# Nanobody design against a Streptomyces DUF4232 protein

The target was a DUF4232 domain-containing protein from Streptomyces.

Target sequence: MNYMVLEVNNHAGVDCNMPGFPRLRFDDAQAATPVYEDSKPQAVVTLAPGETAYAAIRTSSADGSGQNGYKATSLEVFLEGSDDSKSVELPGGSVYIDENAQVTYWQSDLSNALD

Starting nanobody, numbered sequentially along the chain: EVQLVESGGGLVQAGDSLRLSCTASGRISRRRAIAWFRQAPGKEREFVSVIYRRMGLADYADSVRGRFSISADSAKNTVYLQMNSLKPEDTAVYYCAVAKEGDRDRYRSEGGYSHWGQGTQVTVSS

Every structure and binding outcome here was computed, and nothing was measured.

## CDR3 and the flank of CDR1

The first round made the swap R104A in the binder's CDR3, where the arginine had rested against target L110 and S111. Predicted recognition of the target improved, and the variant became the working design. Alanine kept those contacts and added a backbone hydrogen bond to S111. Binder D103 also hydrogen-bonded to S111, and binder Y107 to target D115. Shedding the long side chain may have let the loop settle against the target's helix.

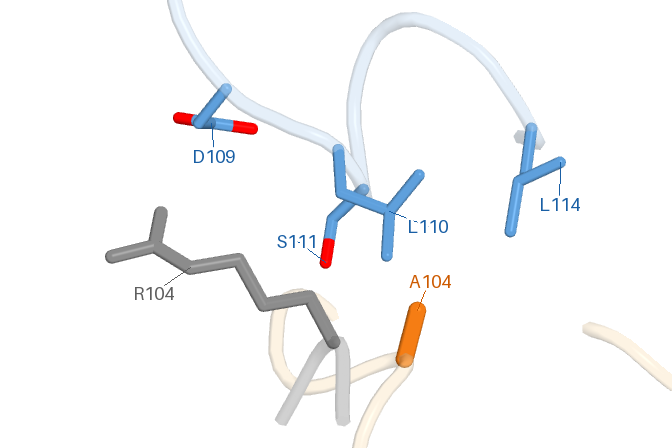
R104A near target L110, S111 and L114, with the old side chain gray, the new one orange and target residues blue. Here and below, any dashes link polar atoms that lie close in one sampled model; the description keeps to bonds found in a majority of the models.

Next came R30D, at a CDR1 position with no lasting hold on the target. Predicted affinity rose, and the swap was kept. The aspartate made no steady contact either, and binder D103 lost its bond to target S111, so the contacts did not explain the gain.

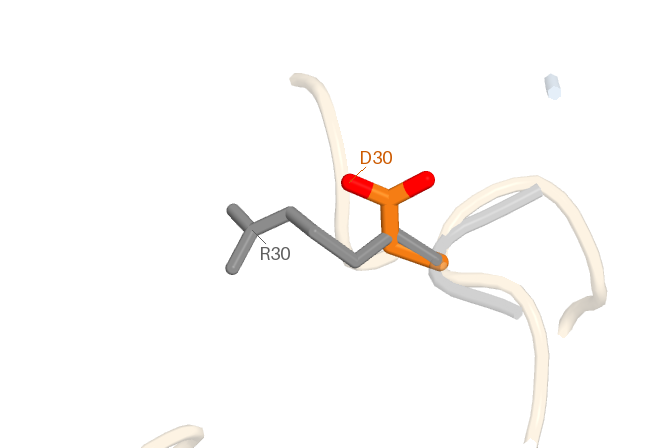
R30D, with no target residue near enough to draw.

## CDR2 and its neighbors

R54I replaced an arginine that hydrogen-bonded through its backbone to target Y36, reached the backbone of target D38 with its side chain, and lay against D115. The swap was predicted to destabilize the complex and was dropped. Isoleucine touched Y36 and D115 but formed neither bond. Binder M55 also lost target V103, and binder A58 lost its backbone pairing with target N2. Arginine's long reach and hydrogen-bond donors probably helped hold the loop in register.

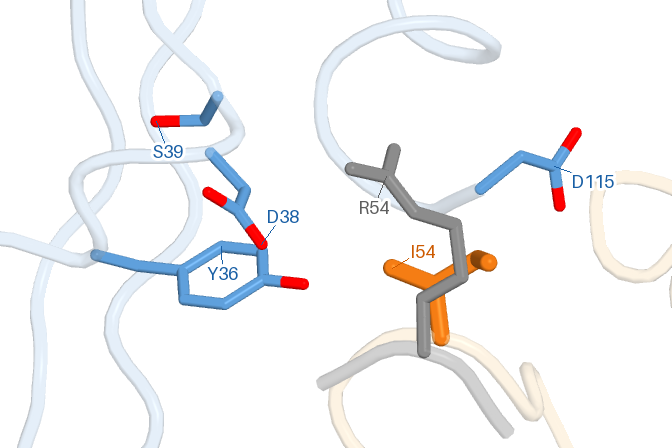
R54I beside target Y36, D38 and D115.

The following round combined R31K, M55F and L57F. Binder R31 had grazed target D115, while L57 lay against target Y3, R58 and L114. M55 had nestled among target Y36, Q102, V103 and T104, its backbone bonded to R58. Modelled recognition was far poorer, and the working design stood. No reliable binding pose emerged. Two new rings might have crowded the interface, but no single swap could be blamed.

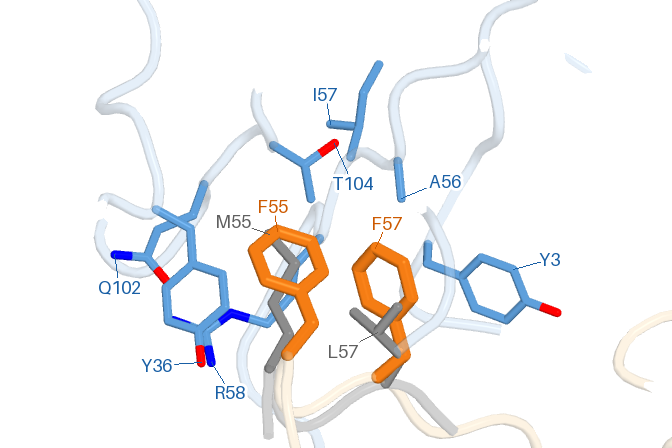
M55F and L57F among target Y3, Y36, R58 and T104.

Y52S, G56D and D59T were then tried together. Binder Y52 had touched target L114, the backbone of G56 had bonded to target N2, and D59 had leaned on target M1. Predicted affinity fell sharply, and the set was discarded. The model could not place this variant with confidence. Glycine can adopt backbone angles that strain other residues, which made G56D one plausible cause.

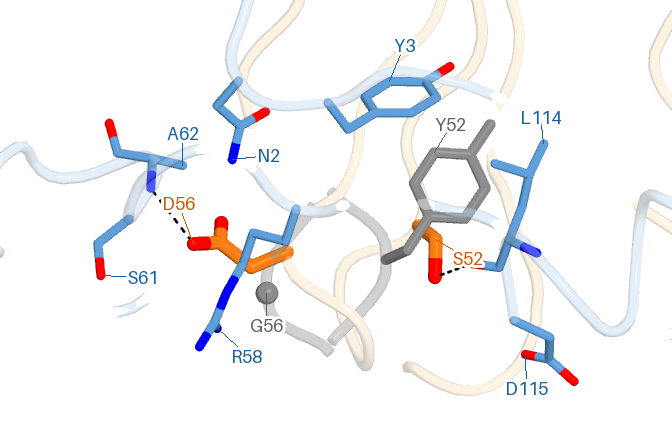
G56D and Y52S near target N2, Y3 and L114.

Another round joined L57F, D59Y and Y107Q. Binder L57 had contacted target Y3, R58 and L114, D59 had contacted M1, and Y107 by then had no steady partner. The computed complex was greatly destabilized, so none was kept. F57 additionally reached target A56 and I57, Y59 stayed on M1, Q107 found no partner, and binder D103 regained its bond to S111. However, binder R54 lost its bond to Y36, M55 lost V103, and A58 lost its backbone pairing with N2. The larger rings may have pushed CDR2 out of position even while one of them touched more of the target.

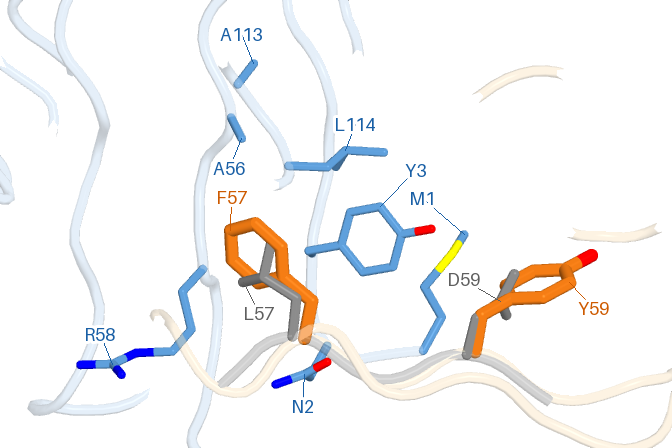
L57F and D59Y beside target M1, Y3, R58 and L114.

M55V, G56S and L57R changed consecutive binder residues that had contacted the target's Y36 patch, N2 and Y3 patch, respectively. Predicted recognition was much poorer, and the working design stayed. There was no trustworthy pose to inspect. Valine shortened the reach at 55, serine restricted the backbone, and arginine brought positive charge near target R58, so any of them could have contributed.

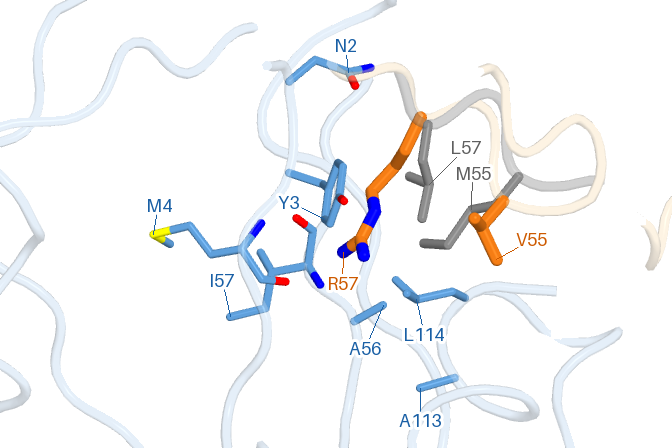
M55V and L57R laid onto the earlier design's pose, near target Y3, A56 and L114.

Y52L, M55F and D103S came next. Binder Y52 had rested on target L114, M55 had occupied the patch around Y36 and T104, and D103 had brushed S111. Predicted affinity went up, and all three were carried forward. F55 kept methionine's contacts and added target A56. L52 only skimmed L114 and D115, and S103 still brushed S111. In CDR3, A104 stopped packing against S111 while D105 began to, and Y107 both touched and hydrogen-bonded to target Y3. The ring may have filled its patch more fully, although the gain belonged to the whole set. It also showed that M55F was tolerable in some company.

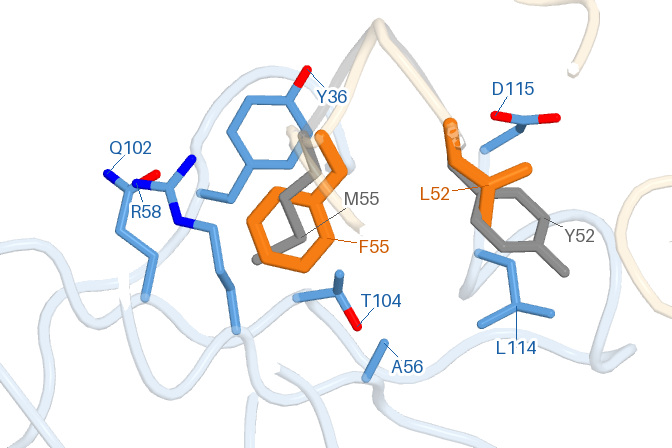
M55F and Y52L with target Y36, A56, R58, T104 and L114.

The next round brought R31V, R54P and A58G. Binder R31 had lightly touched target D115, R54 had bonded to Y36 and D38, and the backbone of A58 had bonded to N2. The set was predicted to destabilize the complex severely and was rejected. No convincing pose was found. Proline lacks a backbone NH and cannot replace arginine's side-chain donors, while glycine might have loosened the segment beside N2.

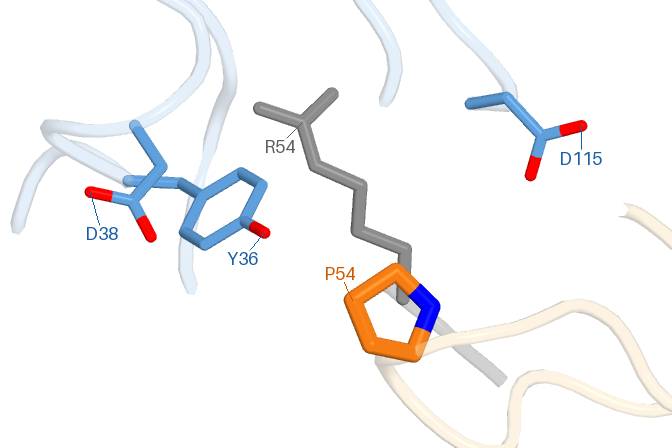
R54P laid onto the earlier design's pose, beside target Y36, D38 and D115.

## Around the target's C-terminal end

I34V shortened a CDR1 residue that had no steady target contact. Predicted recognition was about equal to that of the working design, which kept I34. Valine also stayed clear of the target, as might be expected of a conservative change outside the interface.

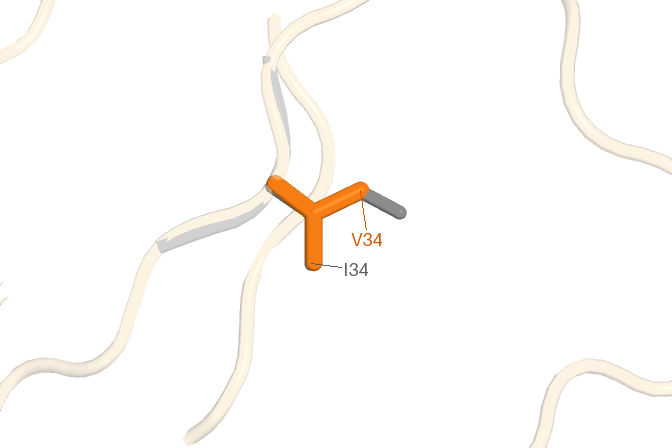
I34V, with no target residue close enough to show.

D105L replaced a CDR3 aspartate lying against target L110 and S111. Computed affinity dropped steeply, and D105 was retained. Leucine touched the same residues, but binder G102 and A104 lost their backbone hydrogen bonds to S111. The aspartate may have supported the loop shape that presented those backbone groups, something a nonpolar side chain could not do.

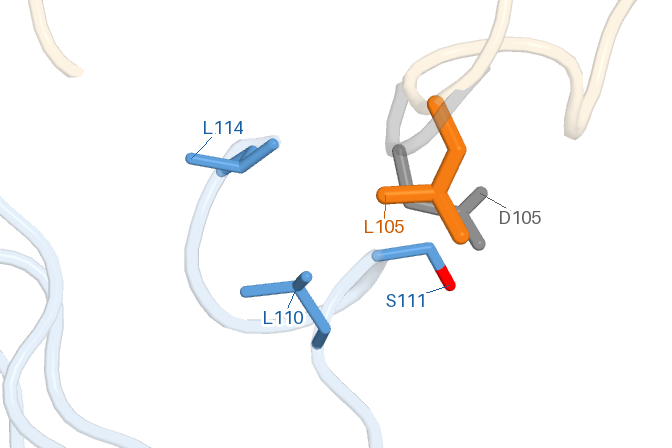
D105L next to target L110, S111 and L114.

R31G, R54I and L57Y followed. Binder R31 had grazed target D115, R54 had bonded to Y36 and D38, and L57 had sat against Y3, R58 and L114. The modelled complex was strongly destabilized, and the swaps were abandoned. The pose was too uncertain to read. R54I had already been unfavorable alone, and a ring at 57 may have compounded the problem.

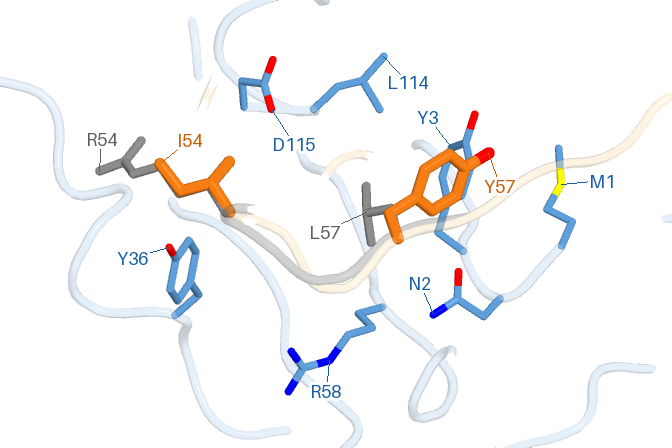
R54I and L57Y laid onto the earlier design's pose, near target Y3, Y36, R58 and D115.

R32Q, A33P and S114I altered binder positions in CDR1 and CDR3 that all lacked steady target contacts. Predicted recognition improved, and this became the working design. P33 lightly touched target D115, and binder L52 settled onto target L114, while Q32 and I114 remained without partners. Proline may have stiffened CDR1 in a useful shape, but its contribution was not isolated.

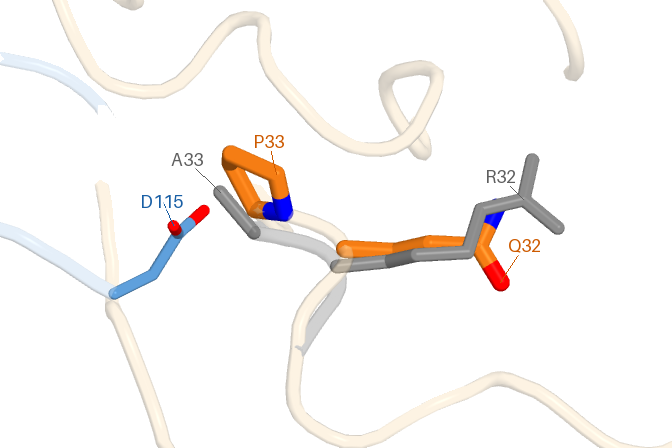
A33P and R32Q with target D115.

P33Y then replaced the binder proline that had just brushed target D115. Predicted affinity fell heavily, so P33 stayed. The variant could not be positioned reliably. Since both alanine and proline had been accommodated here, tyrosine was probably too bulky for the space.

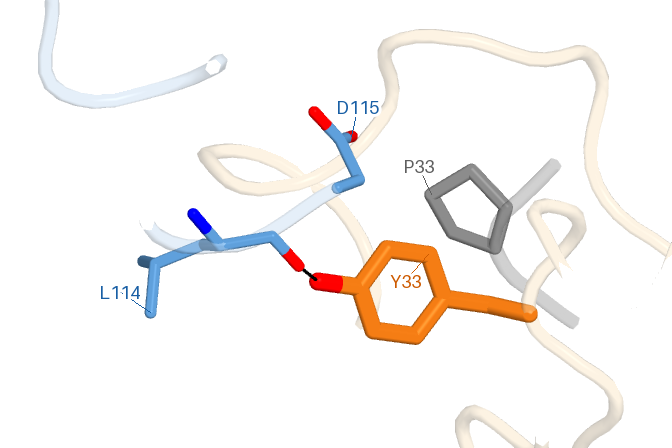
P33Y near target L114 and D115.

## Across the CDR2 and CDR3 contacts

F55G removed the binder ring that lay among target Y36, A56, R58, Q102, V103 and T104. It was predicted to destabilize the complex greatly and was not kept. No dependable pose remained. As a lone swap, it offered direct evidence that this position mattered, probably because glycine left the patch unfilled and made the loop more flexible.

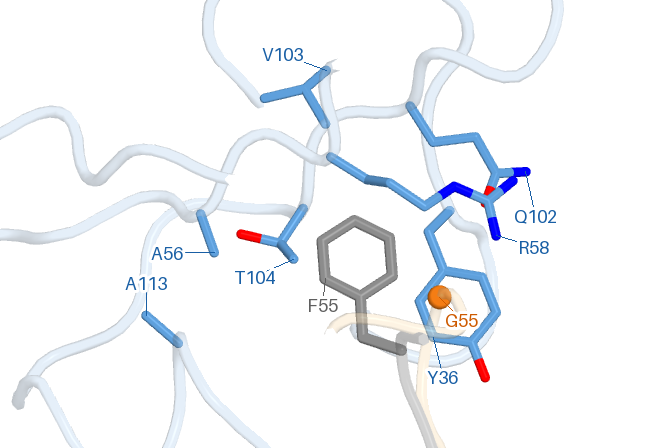
F55G amid target Y36, A56, R58, Q102, V103 and T104.

A104N changed a binder alanine that now rested on target D115. Modelled recognition was essentially unchanged, and alanine was retained. Asparagine hydrogen-bonded to target S111 through both backbone and side chain and touched L114, while binder R31 formed a salt bridge with D115. Meanwhile, binder L52 lost L114 and F55 lost V103. The polar gains and packing losses may have cancelled.

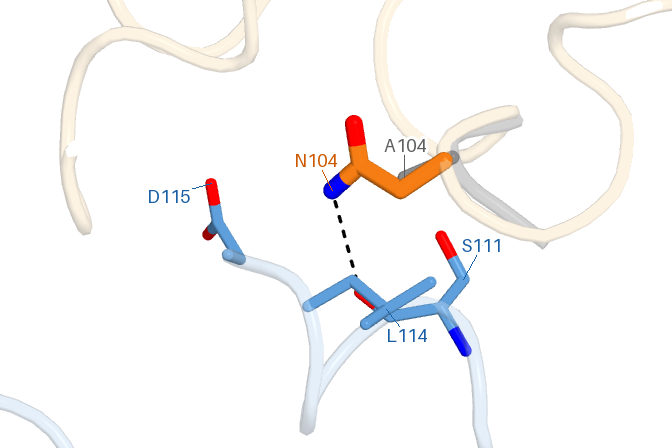
A104N beside target S111, L114 and D115.

F55K, G56A and Y107D were made together. Binder F55 had filled the target's Y36 patch, G56 had bonded to N2, and Y107 had touched and bonded to Y3. Predicted affinity was far lower, and the working design stood. K55 hydrogen-bonded to target Y36, R58 and D115 but gave up packing against A56, R58, Q102 and V103. Binder A56 kept the N2 bond, D107 hardly reached Y3, and R54 lost its bond to Y36. The new polar contacts apparently could not make up for the missing aromatic surfaces.

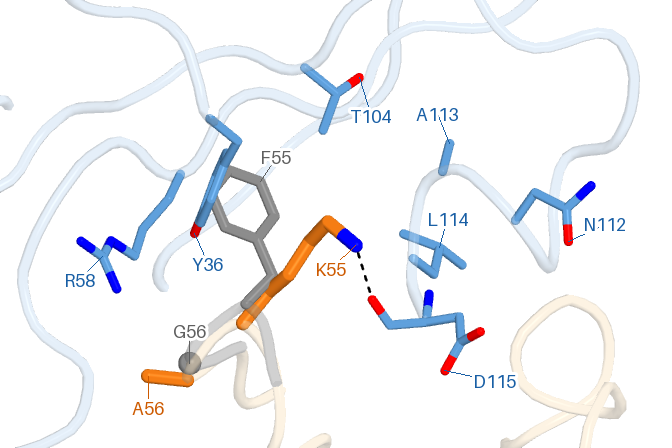
F55K and G56A near target Y36, R58, T104 and D115.

R31S, L52S and R54H replaced binder residues that had, respectively, skimmed target D115, rested on L114, and bonded to Y36 and D38. The set was predicted to destabilize the complex markedly and was discarded. Again the model found no credible pose. Serine offered little nonpolar surface for L114, and histidine may have been too short to reach D38, but the effects could not be separated.

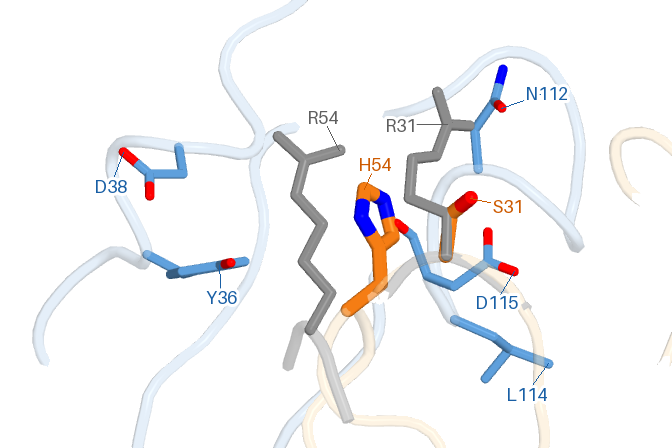
R54H and R31S laid onto the earlier design's pose, near target Y36, D38 and D115.

## The whole interface

The best design carried R30D, R32Q, A33P, Y52L, M55F, D103S, R104A and S114I. It was predicted to bind far better than the starting nanobody, with a confidently modelled interface.

Final sequence: EVQLVESGGGLVQAGDSLRLSCTASGRISDRQPIAWFRQAPGKEREFVSVILRRFGLADYADSVRGRFSISADSAKNTVYLQMNSLKPEDTAVYYCAVAKEGSADRYRSEGGYIHWGQGTQVTVSS

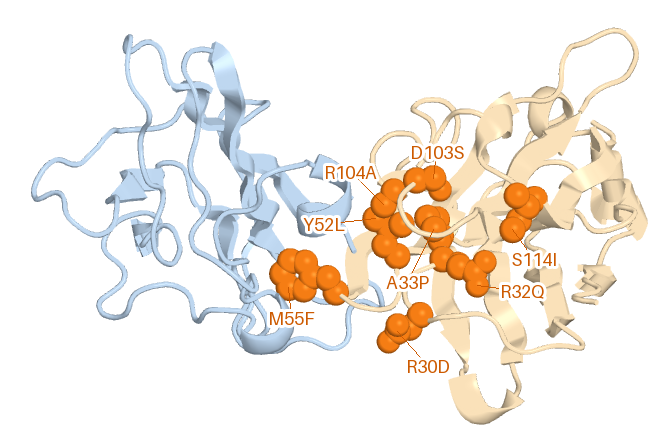
The final complex, with the target pale blue, the binder pale orange and side chains that differ from the start as orange spheres.

The predictions favored a binder anchored by CDR2. Position 55 called for a large nonpolar side chain against target Y36, A56, R58 and Q102 to T104, with phenylalanine in the best design. Position 54 favored arginine, bonding to target Y36 and the D38 backbone. Leucines at 52 and 57 covered target L114, with L57 also meeting Y3 and R58. The backbones of binder G56 and A58 held target N2, and D59 lay against M1. Every variant changing 56 or 57 fared much worse, though always with other swaps present.

In CDR3, the predictions favored alanine or asparagine over arginine at 104, and aspartate over leucine at 105, with the loop's backbone bonded to target S111. Binder Y107 supplied an aromatic, hydrogen-bonding partner for target Y3.

The clearest things to avoid, each tested alone, were glycine at 55, isoleucine at 54, leucine at 105 and tyrosine at 33. Across the rounds, the predictions tended to favor keeping the loops' backbone hydrogen bonds and nonpolar packing over adding new contacts at their expense.